A nanobody on a cupin-domain protein, one replacement at a time

The surface in question is a mixed one: a chain of small and aromatic residues, a strand face carrying both greasy and positively charged side chains, and a helix with charges of both signs. It belongs to a Cupin 2 conserved barrel domain-containing protein, and a nanobody was modelled against it. All the structures here are computed, and every verdict on binding comes from a predicted interface score, not from a measurement.

Target sequence: MKKPFRYFKDLRGEIQKFSCKGAEFNLIFTKKGAYRSGDVHKSAQYDIILKGGFEITMRKGKKNVKIRAGKNRLVVIPKNTPHLFRAMKDSVMIEWWDGKFEAAYYMPYRKIVEESIARAKKGR
Starting nanobody: QVQLQESGGGLVQAGGSLRLSCAASGNTSSVYSMGWYRQAPGKEREFVAAIGWSGDTNYADSVKGRFTISRDNAKNTVYLQMNSLKPEDTAVYYCASPREFYWGQGTQVTVSS

Residues are counted straight along each chain, not by an antibody numbering scheme. In the starting model, the nanobody's CDR1 and CDR2 lie over target residues A104 to M107, with S33, A50, W53 and N58 all contributing. Its CDR3 reaches the strands, where E100 pairs with the target's R110 and F101 sits among R6, I15, K17 and N26. The framework meets the target's far helix: Y37 hydrogen-bonds to E114, and E44 forms a salt bridge with R124. Each variant below was built on the current lead, which at first is this starting design.

The first variant was T57L+Y102E. Annotation for the binder: T57L+Y102E makes it bind the target far worse, by prediction, so the lead stayed put. T57, in CDR2, had only grazed the target's M107, while Y102, in CDR3, had rested on R6. The variant gave no reliable pose, so its new contacts can't be read. On charge alone a glutamate near R6 looks reasonable, so the contacts don't explain the result, and the two replacements can't be separated.

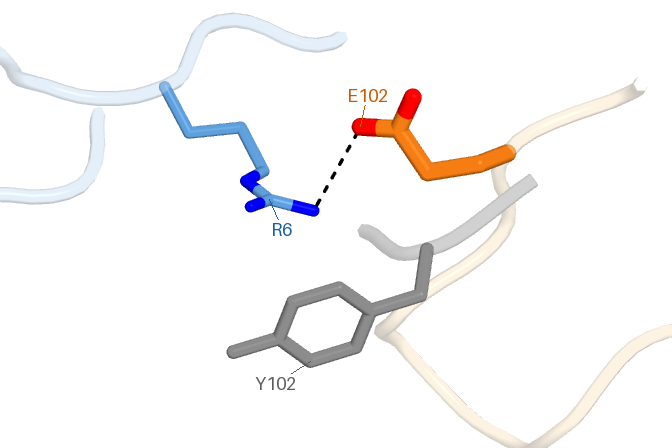
Y102E on the nanobody beside the target's R6, with the old side chain in gray, the new one in orange and the target residue in blue. Only one of the repeated predictions is pictured each time, with dashes for its possible hydrogen bonds; only those that persist from model to model count as bonds in the text.

Next came S33R+G35W, both in CDR1. If S33R+G35W is engineered into this binder, the target is expected to find it a much looser partner; the lead was kept. S33 had sat against the target's A104 and Y105, its side chain hydrogen-bonded to the backbone of Y105, and G35 had only brushed Y105. No trustworthy pose came back. Both new side chains are far larger than the old ones, so crowding is a fair inference, though which one matters more is open.

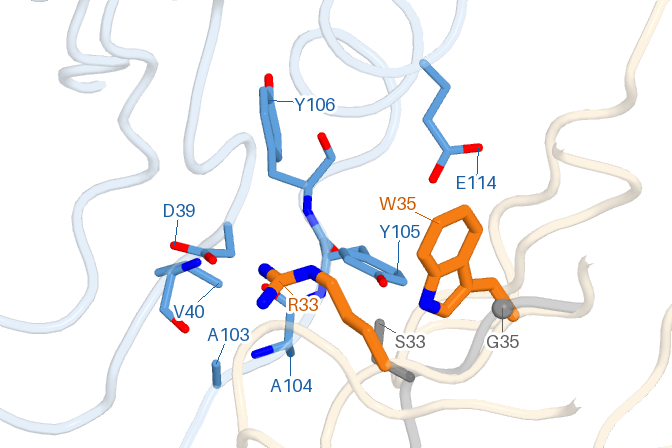
S33R and G35W, with the variant laid onto the earlier design's pose, near the target's D39, V40, A103, A104, Y105, Y106 and E114.

F101L changed the tip of CDR3. One would expect the F101L variant to bind the target about as tightly as the current lead, which was retained. The nanobody's F101 had packed on the target's R6, I15, K17 and N26. Leucine settled on K17 and the target's own F101, and its backbone now hydrogen-bonded to R6. Leucine is smaller but still nonpolar, which may be why little changed.

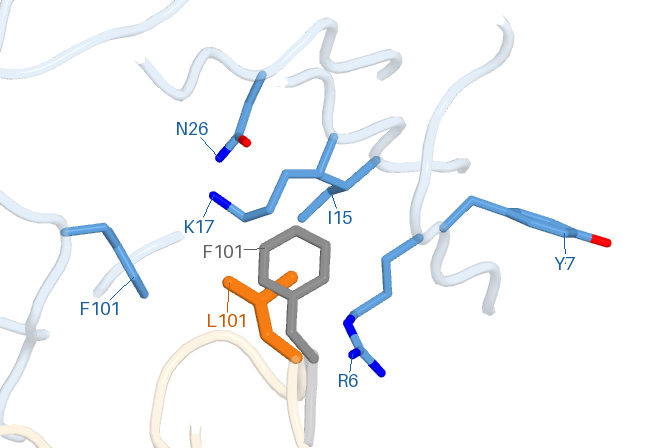
F101L on the nanobody, with the target's R6, Y7, I15, K17, N26 and F101.

R99G also fell in CDR3. Annotation for the binder: R99G makes it bind the target far better, in the model's estimate, and it became the current lead. R99 had been busy, hydrogen-bonding to the target's S37, H41 and Q45, pairing with D39 and E95, and packing on F101. Glycine gave up nearly all of that. In return, the nanobody's P98 gained contact with A104, E100 with I15, and F101 with Y7. One inference is that losing a long, charged side chain let its neighbors settle closer.

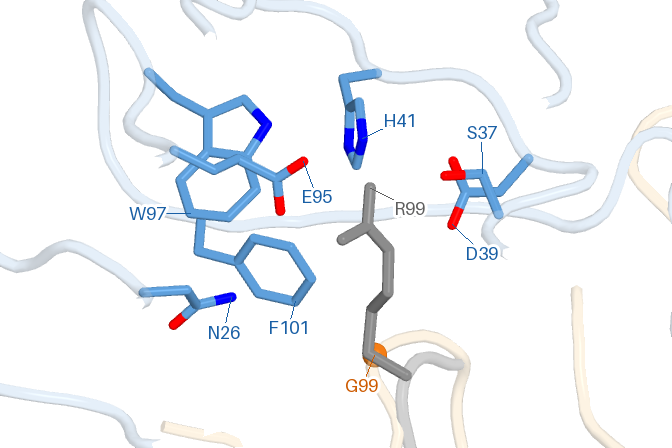
R99G on the nanobody, with the target's N26, S37, D39, H41, E95, W97 and F101.

N58L replaced a polar CDR2 residue. If N58L is engineered into this binder, the target is predicted to find it a far looser partner, and the R99G lead stood. N58 had packed on the target's M107 and K111; leucine packed on K42 instead, in a binding pose that had shifted as a whole. Leucine may suit the surroundings of charged K111 less well than a polar asparagine, but with the whole pose moved, that is only a suggestion.

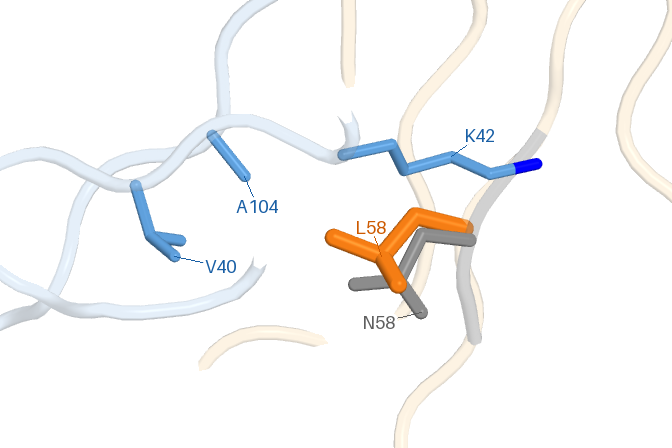
N58L, with the old binder laid onto the new pose, near the target's V40, K42 and A104.

P98L altered the start of the CDR3 tip. One would expect the P98L variant to bind the target far more weakly than the current lead, which was unchanged. P98 had nestled against the target's A103, A104 and Y105, and with leucine the model could not settle on a pose. Leucine is nonpolar too, so greasiness alone can't be what was lost. Proline's rigidity is a likelier reason.

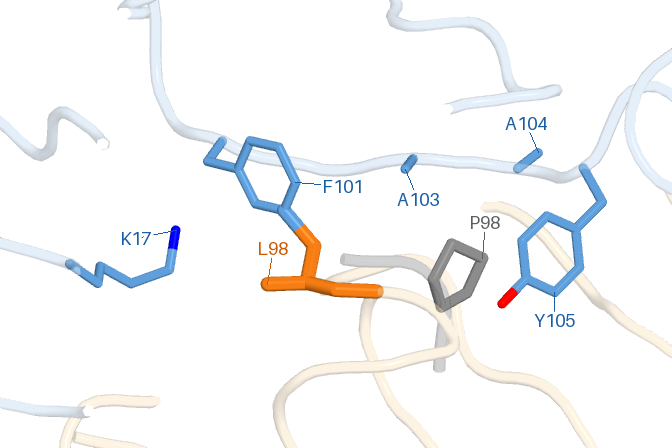
P98L on the nanobody, with the target's K17, F101, A103, A104 and Y105.

S97A+F101N paired two CDR3 replacements. Annotation for the binder: S97A+F101N makes it bind the target far worse, according to the prediction, and it was set aside. Position 97 grazed the target's Y105 before and after. The nanobody's F101 had packed on R6, Y7, F8, I15 and K17, with a backbone hydrogen bond to R6; asparagine kept only F8. The neighboring E100 also lost its salt bridges with R12 and R110. Asparagine's polar side chain probably offers little to a nonpolar residue like I15, though the variant doesn't isolate it.

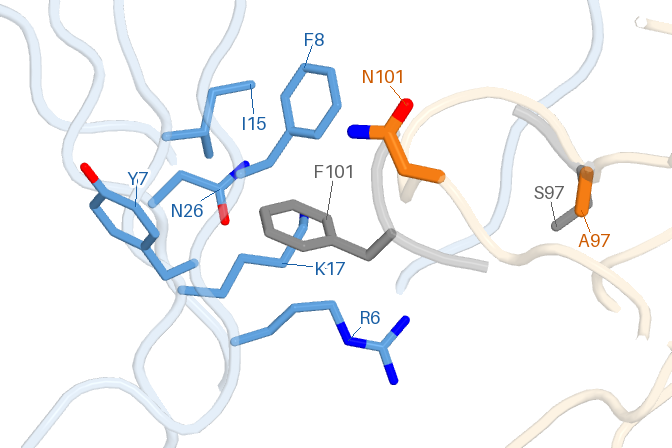
F101N and S97A on the nanobody, with the target's R6, Y7, F8, I15, K17 and N26.

G52F+P98E joined CDR2 and CDR3. If G52F+P98E is engineered into this binder, the target should, by the computed score, find it a much looser partner, so the lead held. G52 had skimmed the target's Y105 and M107, and P98 had packed on A103, A104 and Y105. No dependable pose emerged. A charged glutamate would be expected to fit poorly against two alanines, but the bulky phenylalanine could be to blame as well.

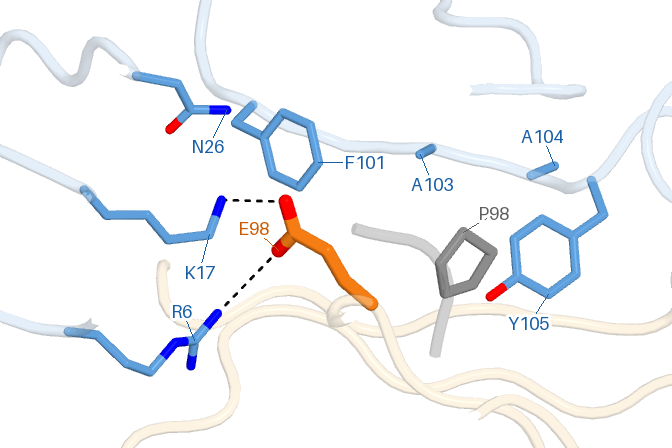
P98E on the nanobody, with the target's R6, K17, N26, F101, A103, A104 and Y105.

S33N+G99S touched CDR1 and the glycine introduced earlier in CDR3. One would expect the S33N+G99S variant to bind the target far more weakly than the current lead, which stayed as it was. S33 had packed on the target's A104 while its side chain hydrogen-bonded to the backbone of Y105; G99 had merely skirted F101. The pose was again unreliable. Asparagine is polar like serine but larger, so size may be the trouble, and G99S remains an equal suspect.

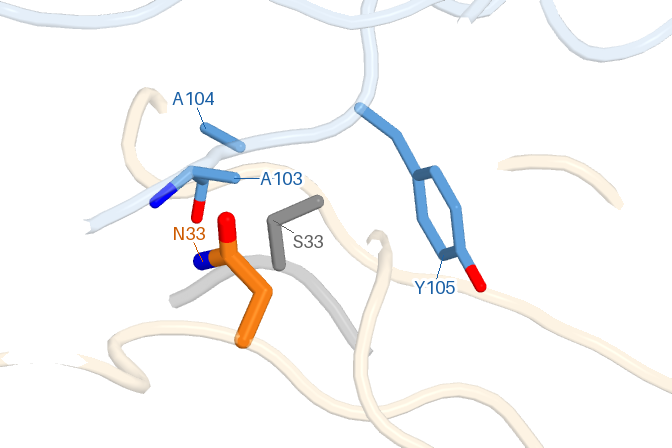
S33N on the nanobody, with the target's A103, A104 and Y105.

E100G removed a charged CDR3 side chain. Annotation for the binder: E100G makes it bind the target far worse, the prediction says, and the lead was not replaced. E100 had packed on the target's F8 and I15 and formed salt bridges with R12 and R110. Glycine barely reached K17. The nanobody's Y37 picked up a hydrogen bond to Y105, but N58 lost M107 and F101 lost Y7. As the only replacement here, it points to the loss of a negative charge facing two arginines.

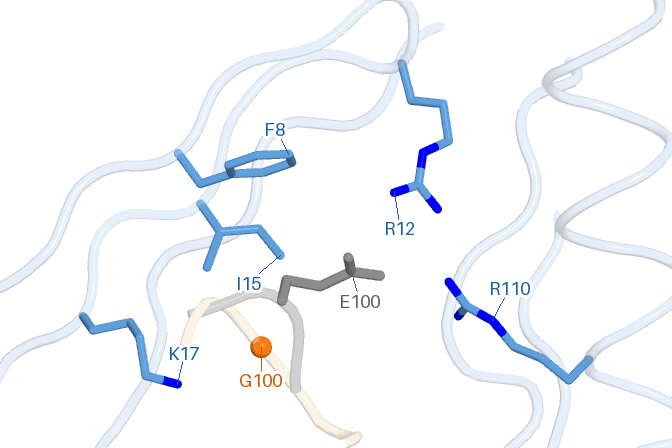
E100G on the nanobody, with the target's F8, R12, I15, K17 and R110.

W53S took the large ring out of CDR2. If W53S is engineered into this binder, the target is predicted to find it an essentially unchanged partner, and the lead carried on. W53 had covered the target's V40, P82 and A104 and shared a backbone-to-backbone hydrogen bond with Y105. Serine only grazed A104 and Y105, and N58 let go of M107, while S33 gained packing on Y105. The contacts don't explain why so much loss cost so little.

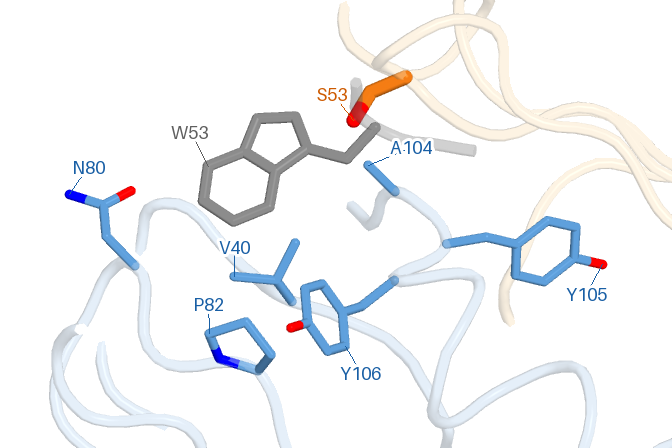
W53S on the nanobody, with the target's V40, N80, P82, A104, Y105 and Y106.

S33N+S97D returned to CDR1 along with the base of CDR3. One would expect the S33N+S97D variant to bind the target far more weakly than the current lead, which remained in place. S33 was still packing on the target's A104 and hydrogen-bonding to the backbone of Y105, and S97 was only grazing Y105. No firm pose was found. The larger asparagine may again be too big for the site, but the added charge at 97 can't be ruled out.

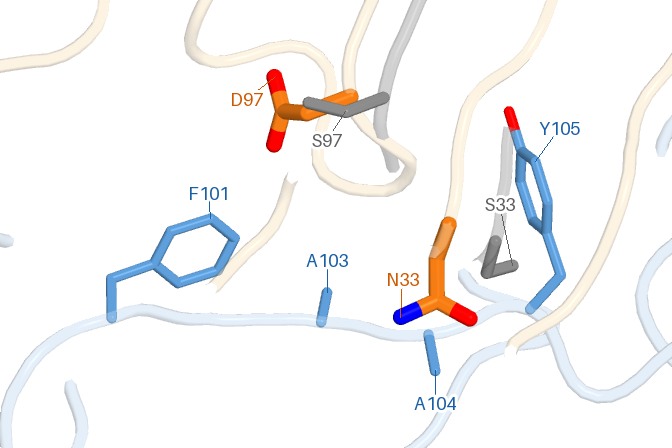
S33N and S97D on the nanobody, with the target's F101, A103, A104 and Y105.

P98H+Y102S changed two CDR3 residues. Annotation for the binder: P98H+Y102S makes it bind the target far worse, as computed, and it was not adopted. H98 kept A103 and Y105 and added a hydrogen bond to the target's D39, while S102 lost the packing Y102 had on F101. The pose moved as well. Serine lacks the aromatic ring that had met F101, which may have contributed, but the two changes can't be told apart.

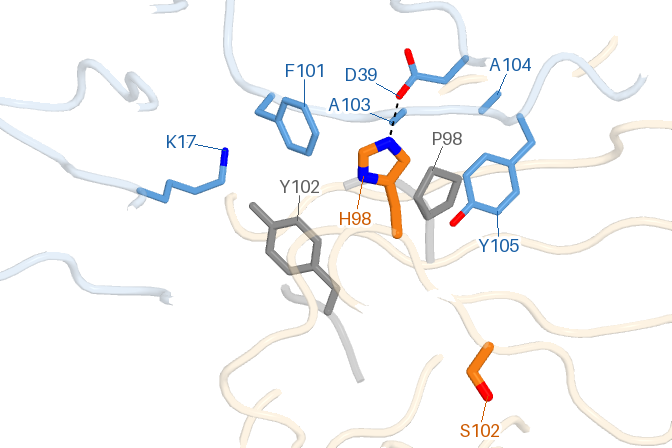
P98H and Y102S on the nanobody, with the target's K17, D39, F101, A103, A104 and Y105.

A50W+S97F put two large rings into CDR2 and CDR3. If A50W+S97F is engineered into this binder, the target is expected to find it a far looser partner, and the lead was left alone. W50 packed on the target's Y105 and M107, just as A50 had. F97 had no lasting contact, and W53 lost its backbone hydrogen bond with Y105. Crowding by the added bulk is plausible, with no way to say which ring is responsible.

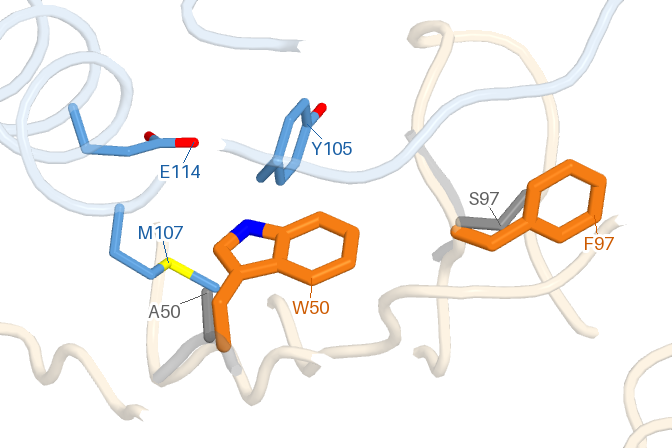
A50W and S97F on the nanobody, with the target's Y105, M107 and E114.

V31I+F101T combined CDR1 and CDR3. One would expect the V31I+F101T variant to bind the target more tightly than the R99G lead, and it took over as the current lead. Position 31 had no lasting contact either way. T101 kept the target's I15 and K17 but dropped R6, Y7 and F8, while W53 lost A104 and E100 lost I15. The nanobody's Y102 gained packing on K17 and a hydrogen bond to E24. A smaller side chain at 101 may have made room for that, though V31I can't be excluded as a contributor.

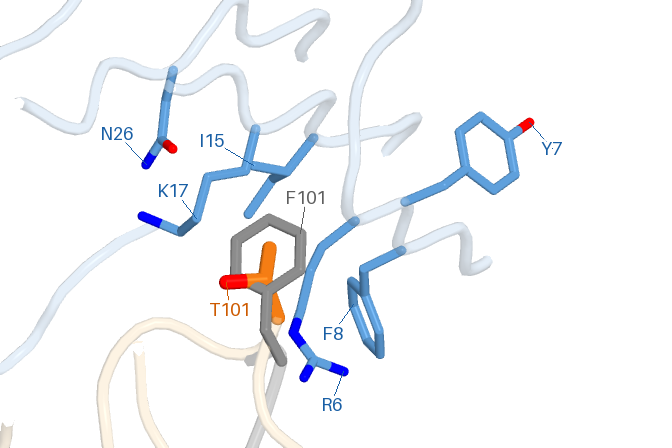
F101T on the nanobody, with the target's R6, Y7, F8, I15, K17 and N26.

Y32G+E100D again spanned CDR1 and CDR3. Annotation for the binder: Y32G+E100D makes it bind the target better, on the model's prediction, and it became the new lead. Y32 had packed on the target's A104, and glycine left that contact empty. D100 held on to F8 and the salt bridges with R12 and R110, losing only the one with R36. Aspartate keeps the negative charge on a shorter side chain, which fits the pairs that survived, but the contacts don't show where the gain came from.

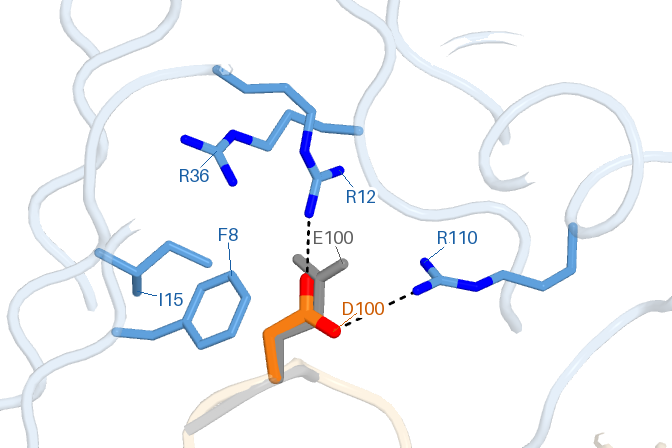
E100D on the nanobody, with the target's F8, R12, I15, R36 and R110.

N27Q+S30N altered two polar CDR1 residues. If N27Q+S30N is engineered into this binder, the target is predicted to find it much the same partner, so the Y32G+E100D lead was kept. The side chains of N27 and S30 had hydrogen-bonded to the backbones of the target's F101 and A103. Q27 packed on K100 instead, and N30 only skimmed K42, E102 and A103. Those two hydrogen bonds may therefore add little to the prediction.

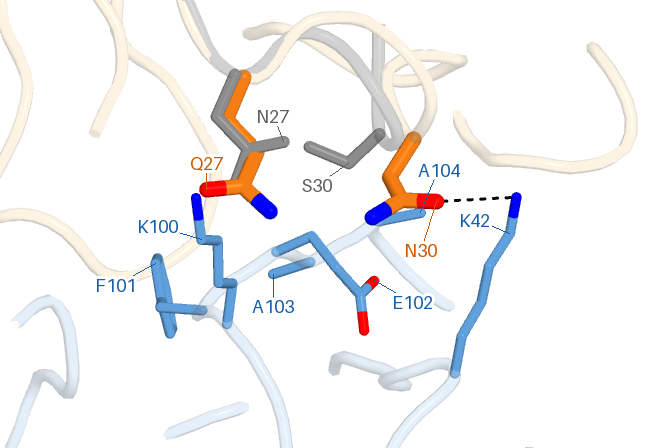
S30N and N27Q on the nanobody, with the target's K42, K100, F101, E102, A103 and A104.

The best design overall is therefore the one that carries V31I, Y32G, R99G, E100D and F101T. It is predicted to bind far more tightly than the starting nanobody, with a confidently modelled interface.

Final nanobody: QVQLQESGGGLVQAGGSLRLSCAASGNTSSIGSMGWYRQAPGKEREFVAAIGWSGDTNYADSVKGRFTISRDNAKNTVYLQMNSLKPEDTAVYYCASPGDTYWGQGTQVTVSS

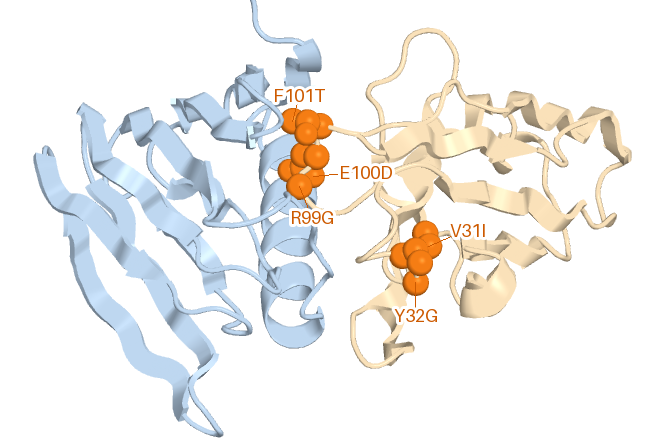
The whole final complex, with the target in pale blue, the nanobody in pale orange and the side chains that differ from the start shown as orange spheres.

What does this target want from a binder? The predictions favor a negative charge at nanobody position 100, facing the target's R12 and R110. Glutamate and aspartate both served, and glycine alone was enough to undo the binding. At 99 they favor glycine over arginine, even though arginine made more contacts. At 98 they favor proline against A103, A104 and Y105: leucine failed by itself, and glutamate and histidine failed in company.

Position 101 is more forgiving. Phenylalanine and leucine scored alike, and threonine appeared in a better design, so a modest side chain that can still pack on I15 and K17 seems enough; asparagine came with a poor result. Y102 is worth keeping for R6, K17, F101 and E24, although its two replacements were never tested alone. Near A104 and Y105, a small serine at 33 looks safest, since arginine and asparagine appeared only in failing variants, always with a partner. N58 should stay polar beside M107 and K111, as leucine there was costly.

W53, N27 and S30 looked replaceable, the latter two only as a pair. The framework contacts with E114, K121 and R124 were never varied, so their worth is untested. What the predictions advise against is bulk where CDR1 and CDR2 lie close to the target, though those large replacements always came in pairs, and the loss of the negative charge at 100.